The target is methylated-DNA--protein-cysteine methyltransferase, a DNA repair protein, from Pseudomonadota: MNAGPDPQADPGAALTALLGQPPQGPAALAAAWFDTPLGAMIAVADSDRLHLLEFVEREALPAELRRLAKGAGGRIGPGRTAVTDRAEAQITAYFASGLTAFDLPLALHGTDFQQQVWRELQRLPAGATISYAELARRIGRPSAIRAVARANGANQIAVVIPCHRVIGSDGGLTGYGGGLWRKRALLDHETRHFPA

The starting binder is a 121-residue nanobody: QVQLVESGGALVQPGGSLRLSCAASGFTVRIAYMRWYRQAPGKEREWVAGIIGDRSFTSYEDSVEGRFTISRDDARNTVYLQMNSLKPEDTAVYYCAALVVVSPDEVEYYWGQGTQVTVSS

This is the structural model for those sequences.
């Protein structure tokens, strides 16, 4: 095996910048960075479950990480776990060979309503899209379109929970926390590589 | 045994062109995330371009977009970097790198030895 230099040469400094303070004491959660064709991602996991997976350029990422560190009762430190390694492998396979189903143990941090939306999103296959109105209908809340859209946008596990597969009724992309260009790129990739 | 072997580095005049090659063995380039990096004297290594997937999803660092083209020849298991309109600031050692999924749970990173590109009159 011949492993070259890691382009994330100082993960402790990167994490300090995101959290607003250096990690102190033993970490309950490990944060690992990896590159994708759409930019760098950060995965945060314990030994058992993936808690967060985001494009680094997401504006909300520092706030999400601070809430995760506080709400889970754990510190986030730099490092890899078997779960962050699995996330990296599956995201890479998704881009390389068209992995159609992620198999990752998730820890979902959100209200009962948010988790209902996110579980319904996980039923959307690659290559399919639905509208926000249809998502609201599927969860039994057809009048809650704005609340569904907010829950869709609050997803903290990018790509694996496919919030990018929800679009406007007119086909418009509307929004994406990682930037509309990423949403377009993900949807184009799925259309090209996944049978309908 | 995985190997990445770069070639094609040379001394060229500003405005010139070069094509770098990266011959891979021990894995299939079509299913790996193949990348080019460069490191200028006194600077940190920086990503230049990447290619992944059956339909060649490509991406470029801003300063080279429009001038450099990454491509892949799956039959020869080789990745290329076509560099046009070269500038003195493109002077660096250029490295081929691979990110390879080796199991459903694991990736491995590989690097080549580098090839020197010098843009100077």
């Amino acid at each position: 095996m011949n492993a070259g230099p890691d382009p994330q040469a100082d993960p402790g400094a990167a994490l300090t910048a995101l959290l607003g303070q250096p990690p102190q004491g033993p970490a309950a959660l490990a944060a690992a960075w990896f590159d994708t064709p759409l930019g760098a991602m950060i995965a945060v996991a314990d030994s058992d479950r993936l808690h967060l997976l985001e494009f680094v350029e997401r504006e909300a990422l520092p706030a999400e990480l601070r809430r995760l560190a506080k709400g889970a009762g754990g510190r986030i430190g730099p490092g890899r776990t078997a779960v962050t390694d699995r996330a990296e492998a599956q995201i890479t396979a998704y881009f390389a060979s068209g992995l159609t189903a992620f198999d990752l143990p998730l820890a979902l941090h959100g209200t009962d309503f948010q988790q209902q939306v996110w579980r319904e999103l996980q039923r959307l296959p690659a290559g399919a899209t639905i509208s926000y109105a249809e998502l609201a209908r599927r969860i039994g809340r057809p009048s809650a379109i704005r609340a569904v859209a907010r829950a869709n946008g609050a997803n903290q596990i990018a790509v694996v929970i496919p919030c990018h597969r929800v679009i406007g009724s007119d086909g418009g992309l509307t929004g994406y926390g990682g930037g509309l260009w990423r949403k377009r790129a993900l949807l184009d990739h799925e259309t090209r590589h996944f049978p309908a | 045994q995985v190997q990445l072997v770069e070639s094609g580095g040379a001394l060229v005049q500003p405005g010139g062109s070069l094509r770098l090659s990266c011959a891979a063995s021990g894995f299939t380039v079509r299913i790996a995330y193949m990348r080019w990096y460069r490191q200028a004297p006194g600077k940190e290594r920086e990503w230049v371009a990447g290619i992944i997937g059956d339909r060649s999803f490509t991406s470029y660092e801003d300063s080279v977009e429009g001038r450099f083209t990454i491509s892949r020849d799956d039959a020869r298991n080789t990745v290329y970097l076509q560099m046009n309109s070269l500038k003195p600031e493109d002077t660096a050692v250029y490295y081929c790198a691979a990110l390879v999924v080796v199991s459903p749970d694991e990736v491995e990173y590989y690097w080549g030895q580098g090839t020197q590109v010098t843009v100077s009159s």

The site combines the target's D35 to L38 stretch, where a strand becomes a loop, with a helical face running from R86 to A96. The nanobody's CDR1 loop and nearby framework meet the first part, CDR3 lies along the helix, and CDR2 spans both while reaching target R192 and H193. Residues are numbered sequentially along each chain, not by an antibody scheme.

Every structure and every verdict on binding here comes from prediction, not measurement. Each variant is compared with the parent sequence, meaning the best design so far.

## Variant 1: G53K

Binder G53, in CDR2, just grazes target F95 and A96. G53K is predicted to be strongly unfavorable for binding. The variant has no reliable placement on the target, so the cause is uncertain, but a long, charged side chain may not fit here.

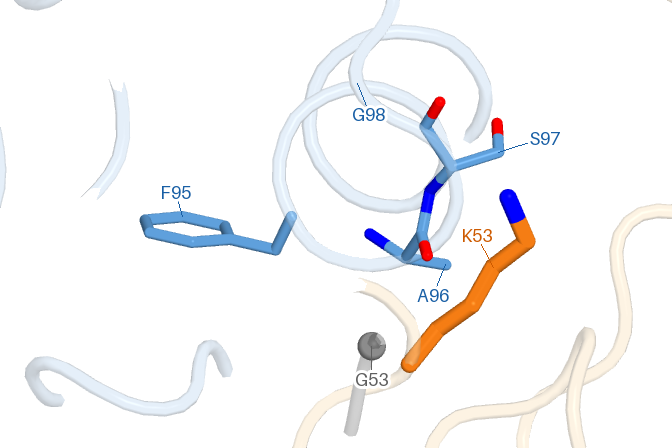
G53K laid onto the parent's pose near target F95, A96, S97 and G98, with the old residue gray, the new one orange and the target's residues blue. Here and below, any dashes link polar atoms that lie close in one sampled model; the text follows the consensus of the predictions, so the two can differ.

## Variant 2: E108A

Binder E108, in CDR3, has no steady partner on the target. Honestly, the E108A mutant looks like a wash in the prediction. Alanine finds no partner either, suggesting that this side chain contributes little to the interface. The parent keeps E108.

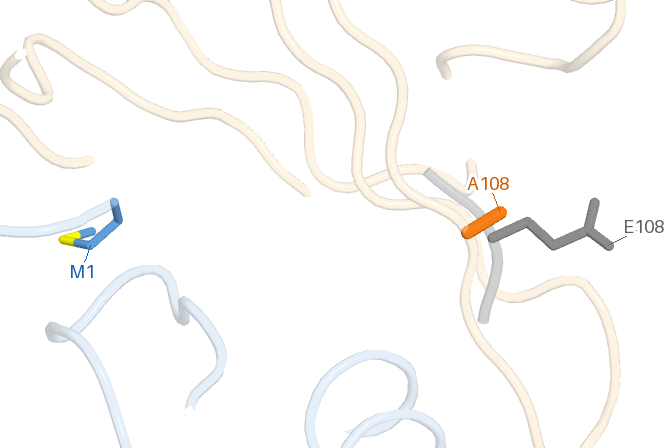
E108A, shown with target M1.

## Variant 3: D105I

Binder D105, in CDR3, rests against target R86 and forms a salt bridge with it. With D105I, predicted binding deteriorates relative to the parent sequence. Isoleucine still touches R86 but cannot pair with its charge, and its branched, wholly nonpolar side chain may be a poor substitute.

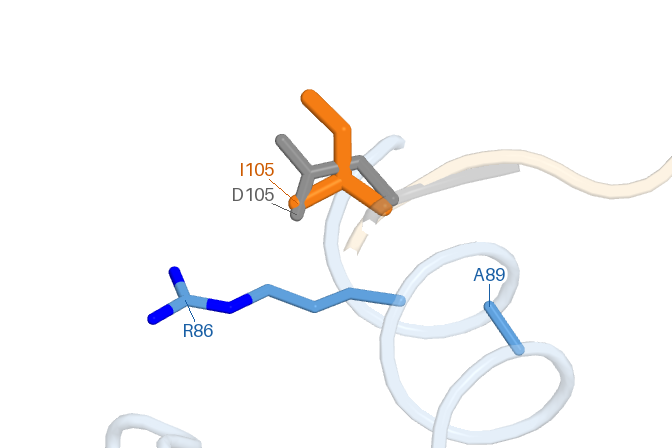
D105I beside target R86 and A89.

## Variant 4: G53S

Serine adds only a small polar side chain where binder G53 brushes target F95 and A96. When the binder is modified by G53S, its predicted affinity falls sharply. No dependable pose emerges, which hints that the trouble at this position goes beyond lysine's length or charge.

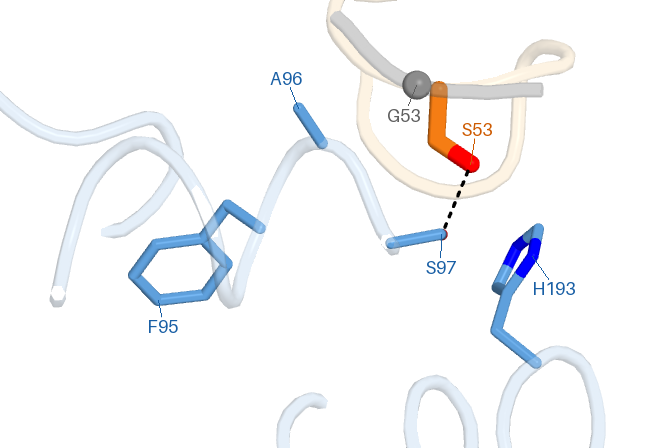
G53S with target F95, A96, S97 and H193.

## Variant 5: G53M

Methionine puts a flexible, hydrophobic chain at the same glycine, next to the nonpolar target residues F95 and A96. G53M is computed to be highly unfavorable for binding. Again the nanobody cannot be placed with confidence, so matching the greasy neighborhood does not appear to be enough.

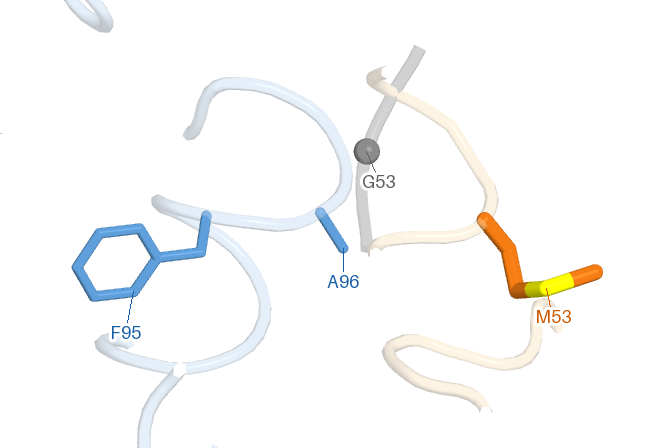
G53M laid onto the parent's pose, beside target F95 and A96.

## Variant 6: V101W

Binder V101, in CDR3, sits against T92 on the target helix. The V101W mutant looks like a big step backward in the model. There is no trustworthy pose from which to read new contacts. Tryptophan's double ring is plausibly too large for the space valine occupies.

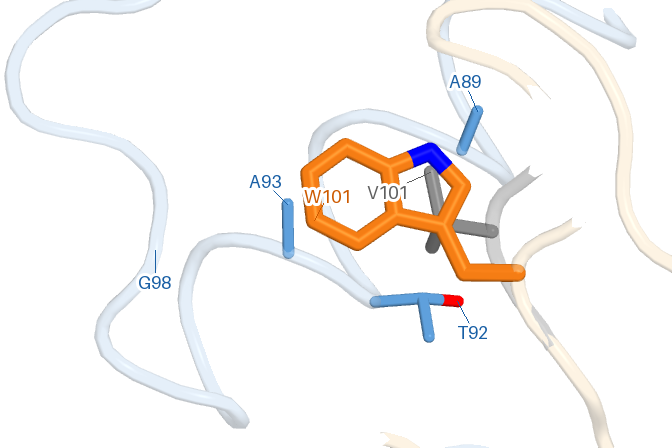
V101W among target A89, T92, A93 and G98.

## Variant 7: Y109K

Binder Y109, in CDR3, lies against target E88 and hydrogen bonds to it. For Y109K, predicted binding deteriorates severely relative to the parent. Lysine could in principle pair with glutamate, but the model settles on no convincing complex. The tyrosine's flat ring and well-placed hydroxyl may matter more than an opposite charge.

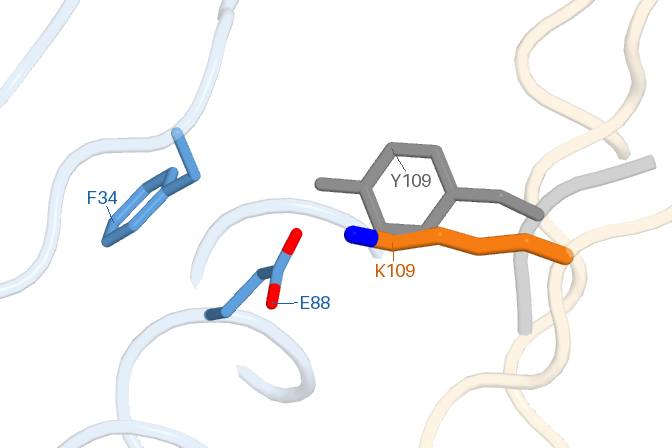
Y109K near target F34 and E88.

## Variant 8: G53D

Aspartate brings a short acidic group to binder G53, which lightly touches target F95 and A96. Through G53D, the binder's computed affinity falls steeply, and its pose is again uncertain. Basic, polar, hydrophobic and acidic replacements all fare alike, suggesting that CDR2 needs either glycine's tiny size or its unusual backbone freedom.

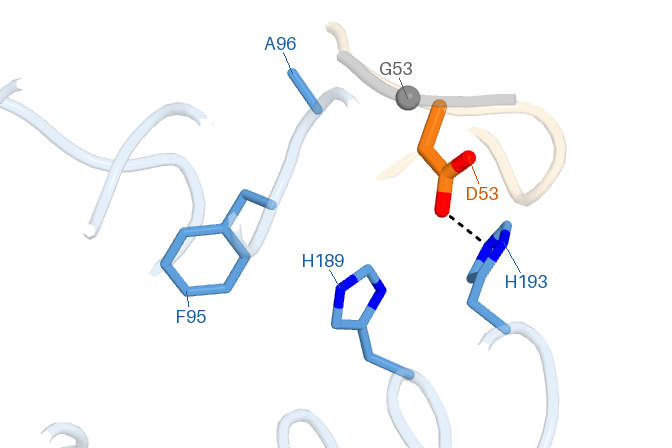
G53D with target F95, A96, H189 and H193.

## Variant 9: L99K

Binder L99, in CDR3, leans on target T92. L99K is predicted to be favorable for binding, and it joins the parent sequence. Lysine keeps the T92 contact while adding a salt bridge to target E88 and a hydrogen bond to the backbone of target D35. Its carbon chain probably stands in for leucine, while its charged tip links the two parts of the site.

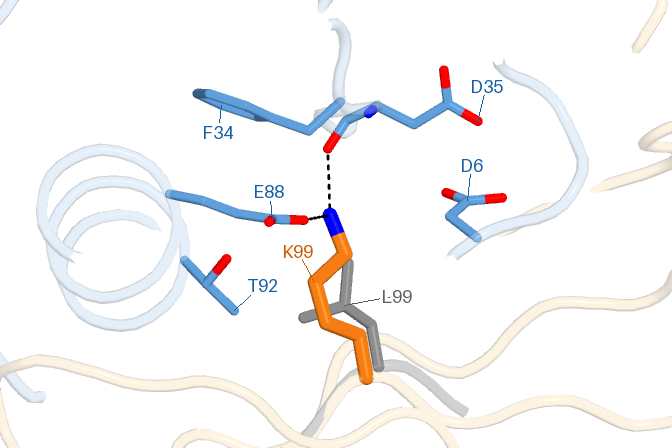
L99K among target D6, F34, D35, E88 and T92.

## Variant 10: D105Y

In the new parent, binder D105 still touches target R86 and pairs with its charge. Honestly, the D105Y mutant looks like a wash for predicted binding, so D105 stays. Tyrosine keeps the contact and loses the salt bridge, just as isoleucine does, so that bridge does not seem essential. An aromatic ring may compensate better against arginine, though the two mutations are made in different parents.

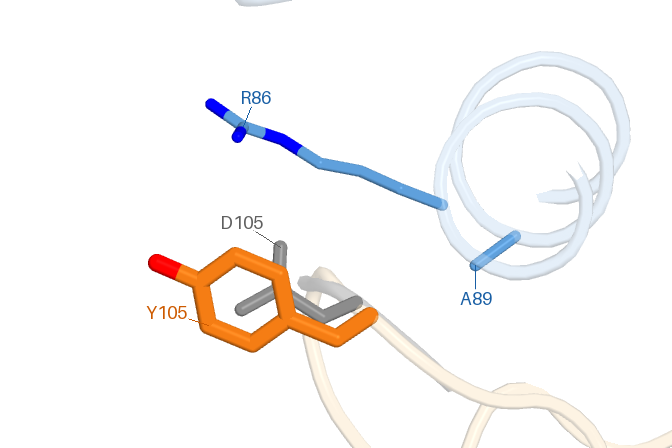
D105Y beside target R86 and A89.

## Variant 11: Y110N

Binder Y110, in CDR3, contacts M1 at the target's N-terminus. With Y110N, predicted binding persists essentially unchanged, and the mutation is not kept. Asparagine makes no lasting target contact, while a salt bridge appears elsewhere between binder D54 and target R192. The M1 contact may be dispensable, or the new bridge may offset its loss.

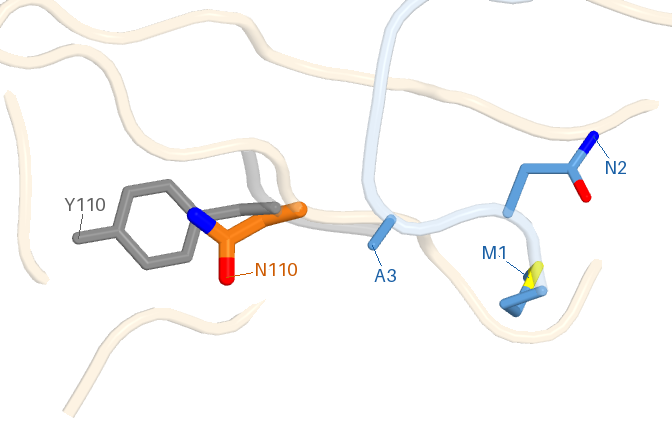
Y110N near target M1, N2 and A3.

## Variant 12: Y110Q

Glutamine, one carbon longer than asparagine, now replaces the binder tyrosine that touches target M1. Modified by Y110Q, the binder shows a large fall in predicted affinity. Glutamine also lacks a steady partner, and the contacts at this position do not explain why two such similar residues fare so differently.

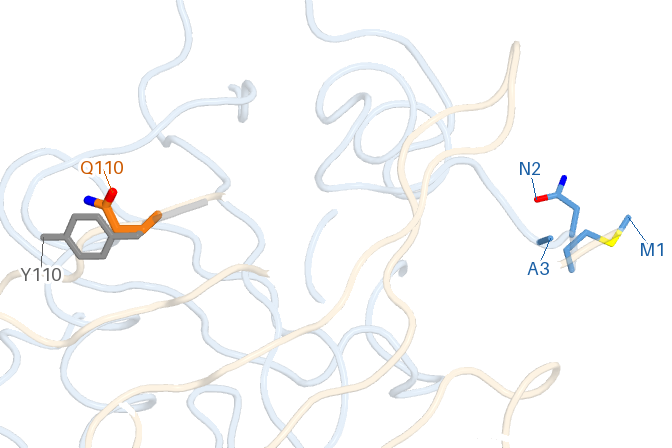
Y110Q near target M1, N2 and A3.

## Variant 13: Y33F

Binder Y33, in CDR1, covers target D35, T36 and P37 and hydrogen bonds to the T36 backbone. Y33F is modelled as favorable for binding and is carried forward alongside L99K.

Phenylalanine covers the same residues without that hydrogen bond. Elsewhere, binder S59 gains a hydrogen bond to the backbone of target P37, and binder K99 now presses against target E88. Removing the hydroxyl may let the surfaces settle together more closely.

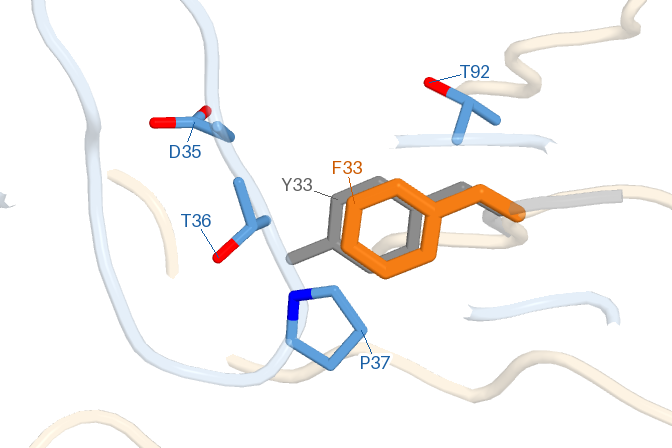
Y33F with target D35, T36, P37 and T92.

## Variant 14: P104R

Binder P104, in CDR3, only skims target R86, A89 and Q90. The P104R mutant looks like an improvement in the prediction and becomes the parent sequence.

Arginine lies against Q90 and forms a salt bridge with target D103. The pose also shifts: binder W47 gains contact with target M1 and a hydrogen bond to target D35. Meanwhile, binder R35 loses a salt bridge to target D6, and binder Y109 leaves target G4 and P5. The new charge pair is a likely contributor, although removing proline's backbone constraint could also help.

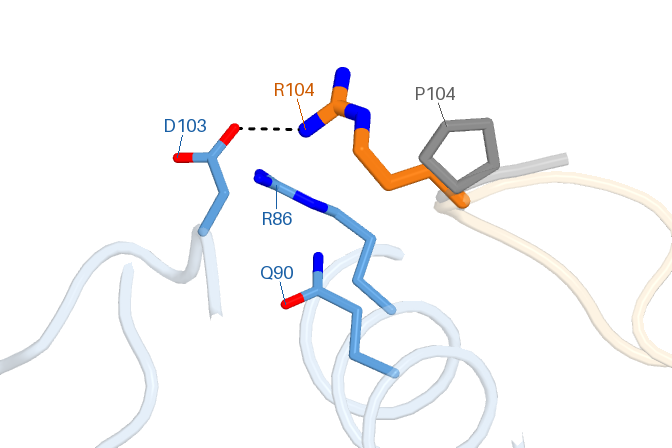
P104R with target R86, Q90 and D103.

## Variant 15: K99S

By now, binder K99 forms salt bridges with target D35 and E88, hydrogen bonds to the D35 backbone, and rests on E88 and T92. With K99S, predicted binding deteriorates relative to the parent. Serine holds none of these contacts, and binder W47 loses its links to target M1 and D35. Reach and positive charge both seem useful here, and K99 stays.

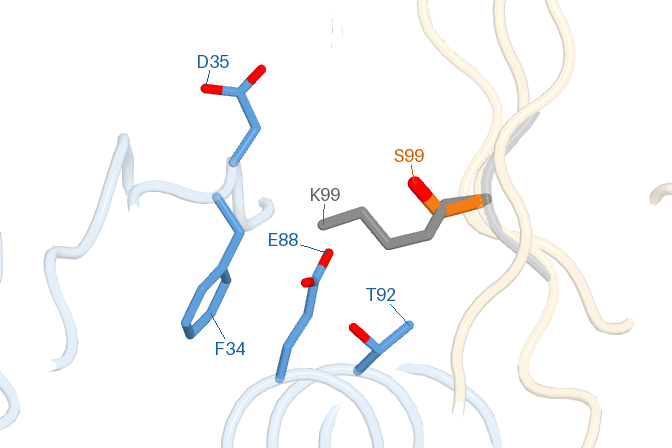
K99S among target F34, D35, E88 and T92.

## Variant 16: Y109R

In this parent, binder Y109 hydrogen bonds to target Q8 and E88 while lying against E88. Through Y109R, the binder's expected affinity falls a long way.

Arginine forms salt bridges with target D6 and E88, but it also comes close to the positive target R80, and binder W47 loses its hydrogen bond to target D35. Repulsion may play a part. Since lysine also fares badly, the simpler inference is that this spot prefers tyrosine's neutral ring to a flexible cation.

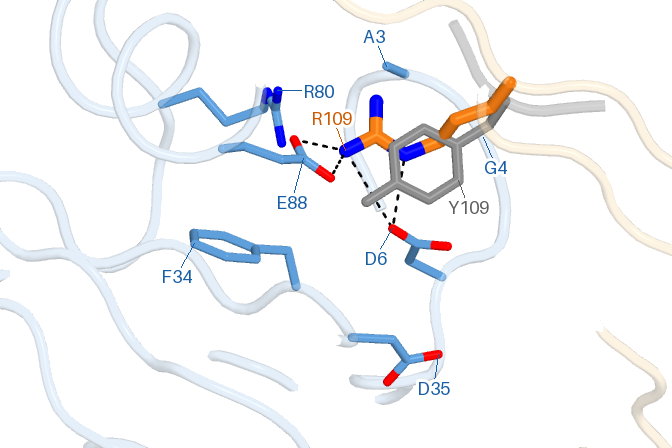
Y109R with target residues including D6, D35, R80 and E88.

## Variant 17: E106Y

Binder E106, in CDR3, makes only glancing contact with target D85 and A89. E106Y is predicted to be neutral for binding and is not carried forward. Tyrosine stays just as peripheral.

Nearby, backbone hydrogen bonds appear between binder R104 and target Q90 and between binder D105 and target R86. However, R104 no longer nestles against Q90, and binder W47 lets go of target M1 and D35. These gains and losses may roughly cancel.

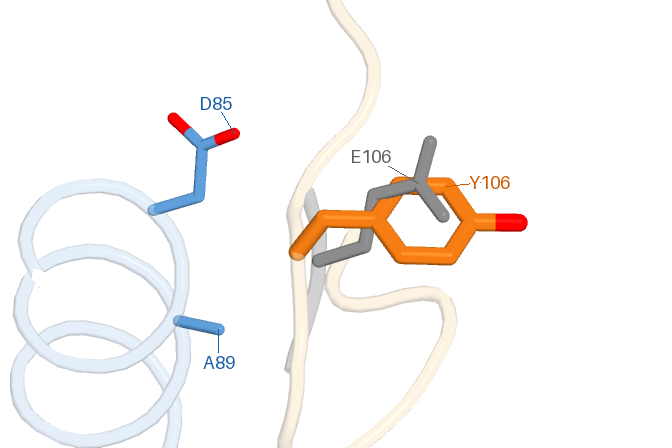
E106Y beside target D85 and A89.

## The resulting design

The best design combines Y33F+L99K+P104R. It is predicted to bind far better than the starting nanobody, with a confidently modelled interface.

Its sequence is: QVQLVESGGALVQPGGSLRLSCAASGFTVRIAFMRWYRQAPGKEREWVAGIIGDRSFTSYEDSVEGRFTISRDDARNTVYLQMNSLKPEDTAVYYCAAKVVVSRDEVEYYWGQGTQVTVSS

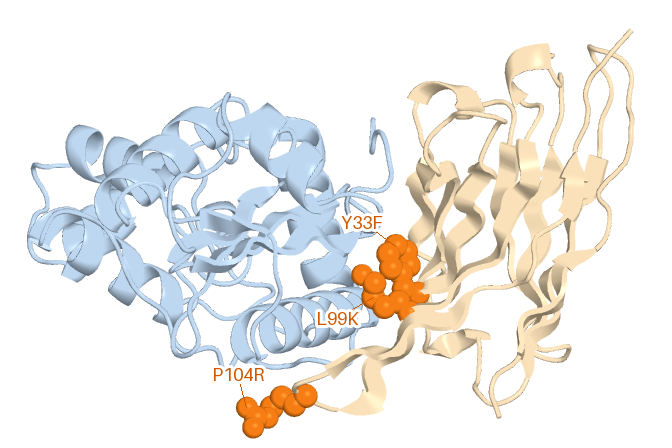
The whole final complex, with the target pale blue, the binder pale orange and the side chains of Y33F+L99K+P104R as orange spheres.

## What this target wants

The predictions favor nonpolar cover over target P37, L38, F95 and A96, supplied by binder F33, I52 and F57, with phenylalanine preferred to tyrosine at 33. Next to that patch, target D35 takes charged and hydrogen-bonding partners in binder R35, Y37 and W47. Of these binder positions only 33 is varied, so the other roles rest on modelled contacts alone.

In CDR3, the predictions favor long, positive side chains at two particular places: lysine at 99, between target D35 and E88, and arginine at 104, reaching target D103. They also favor a compact valine at 101 against target T92 and a tyrosine at 109 against target E88. Binder position 105, facing target R86, accepts aspartate or tyrosine, while the mutations tried at 106 and 108 make little difference.

The changes they disfavor in the binder are replacing G53, putting tryptophan at 101, shortening K99 to serine, and using isoleucine at 105 or glutamine at 110. Positive charge at 109 is also one to avoid, even though binder positions 99 and 109 both touch target E88. A nearby acid is not reason enough to add a basic residue, because the predicted benefit seems to depend on fit and on what the old side chain already provides.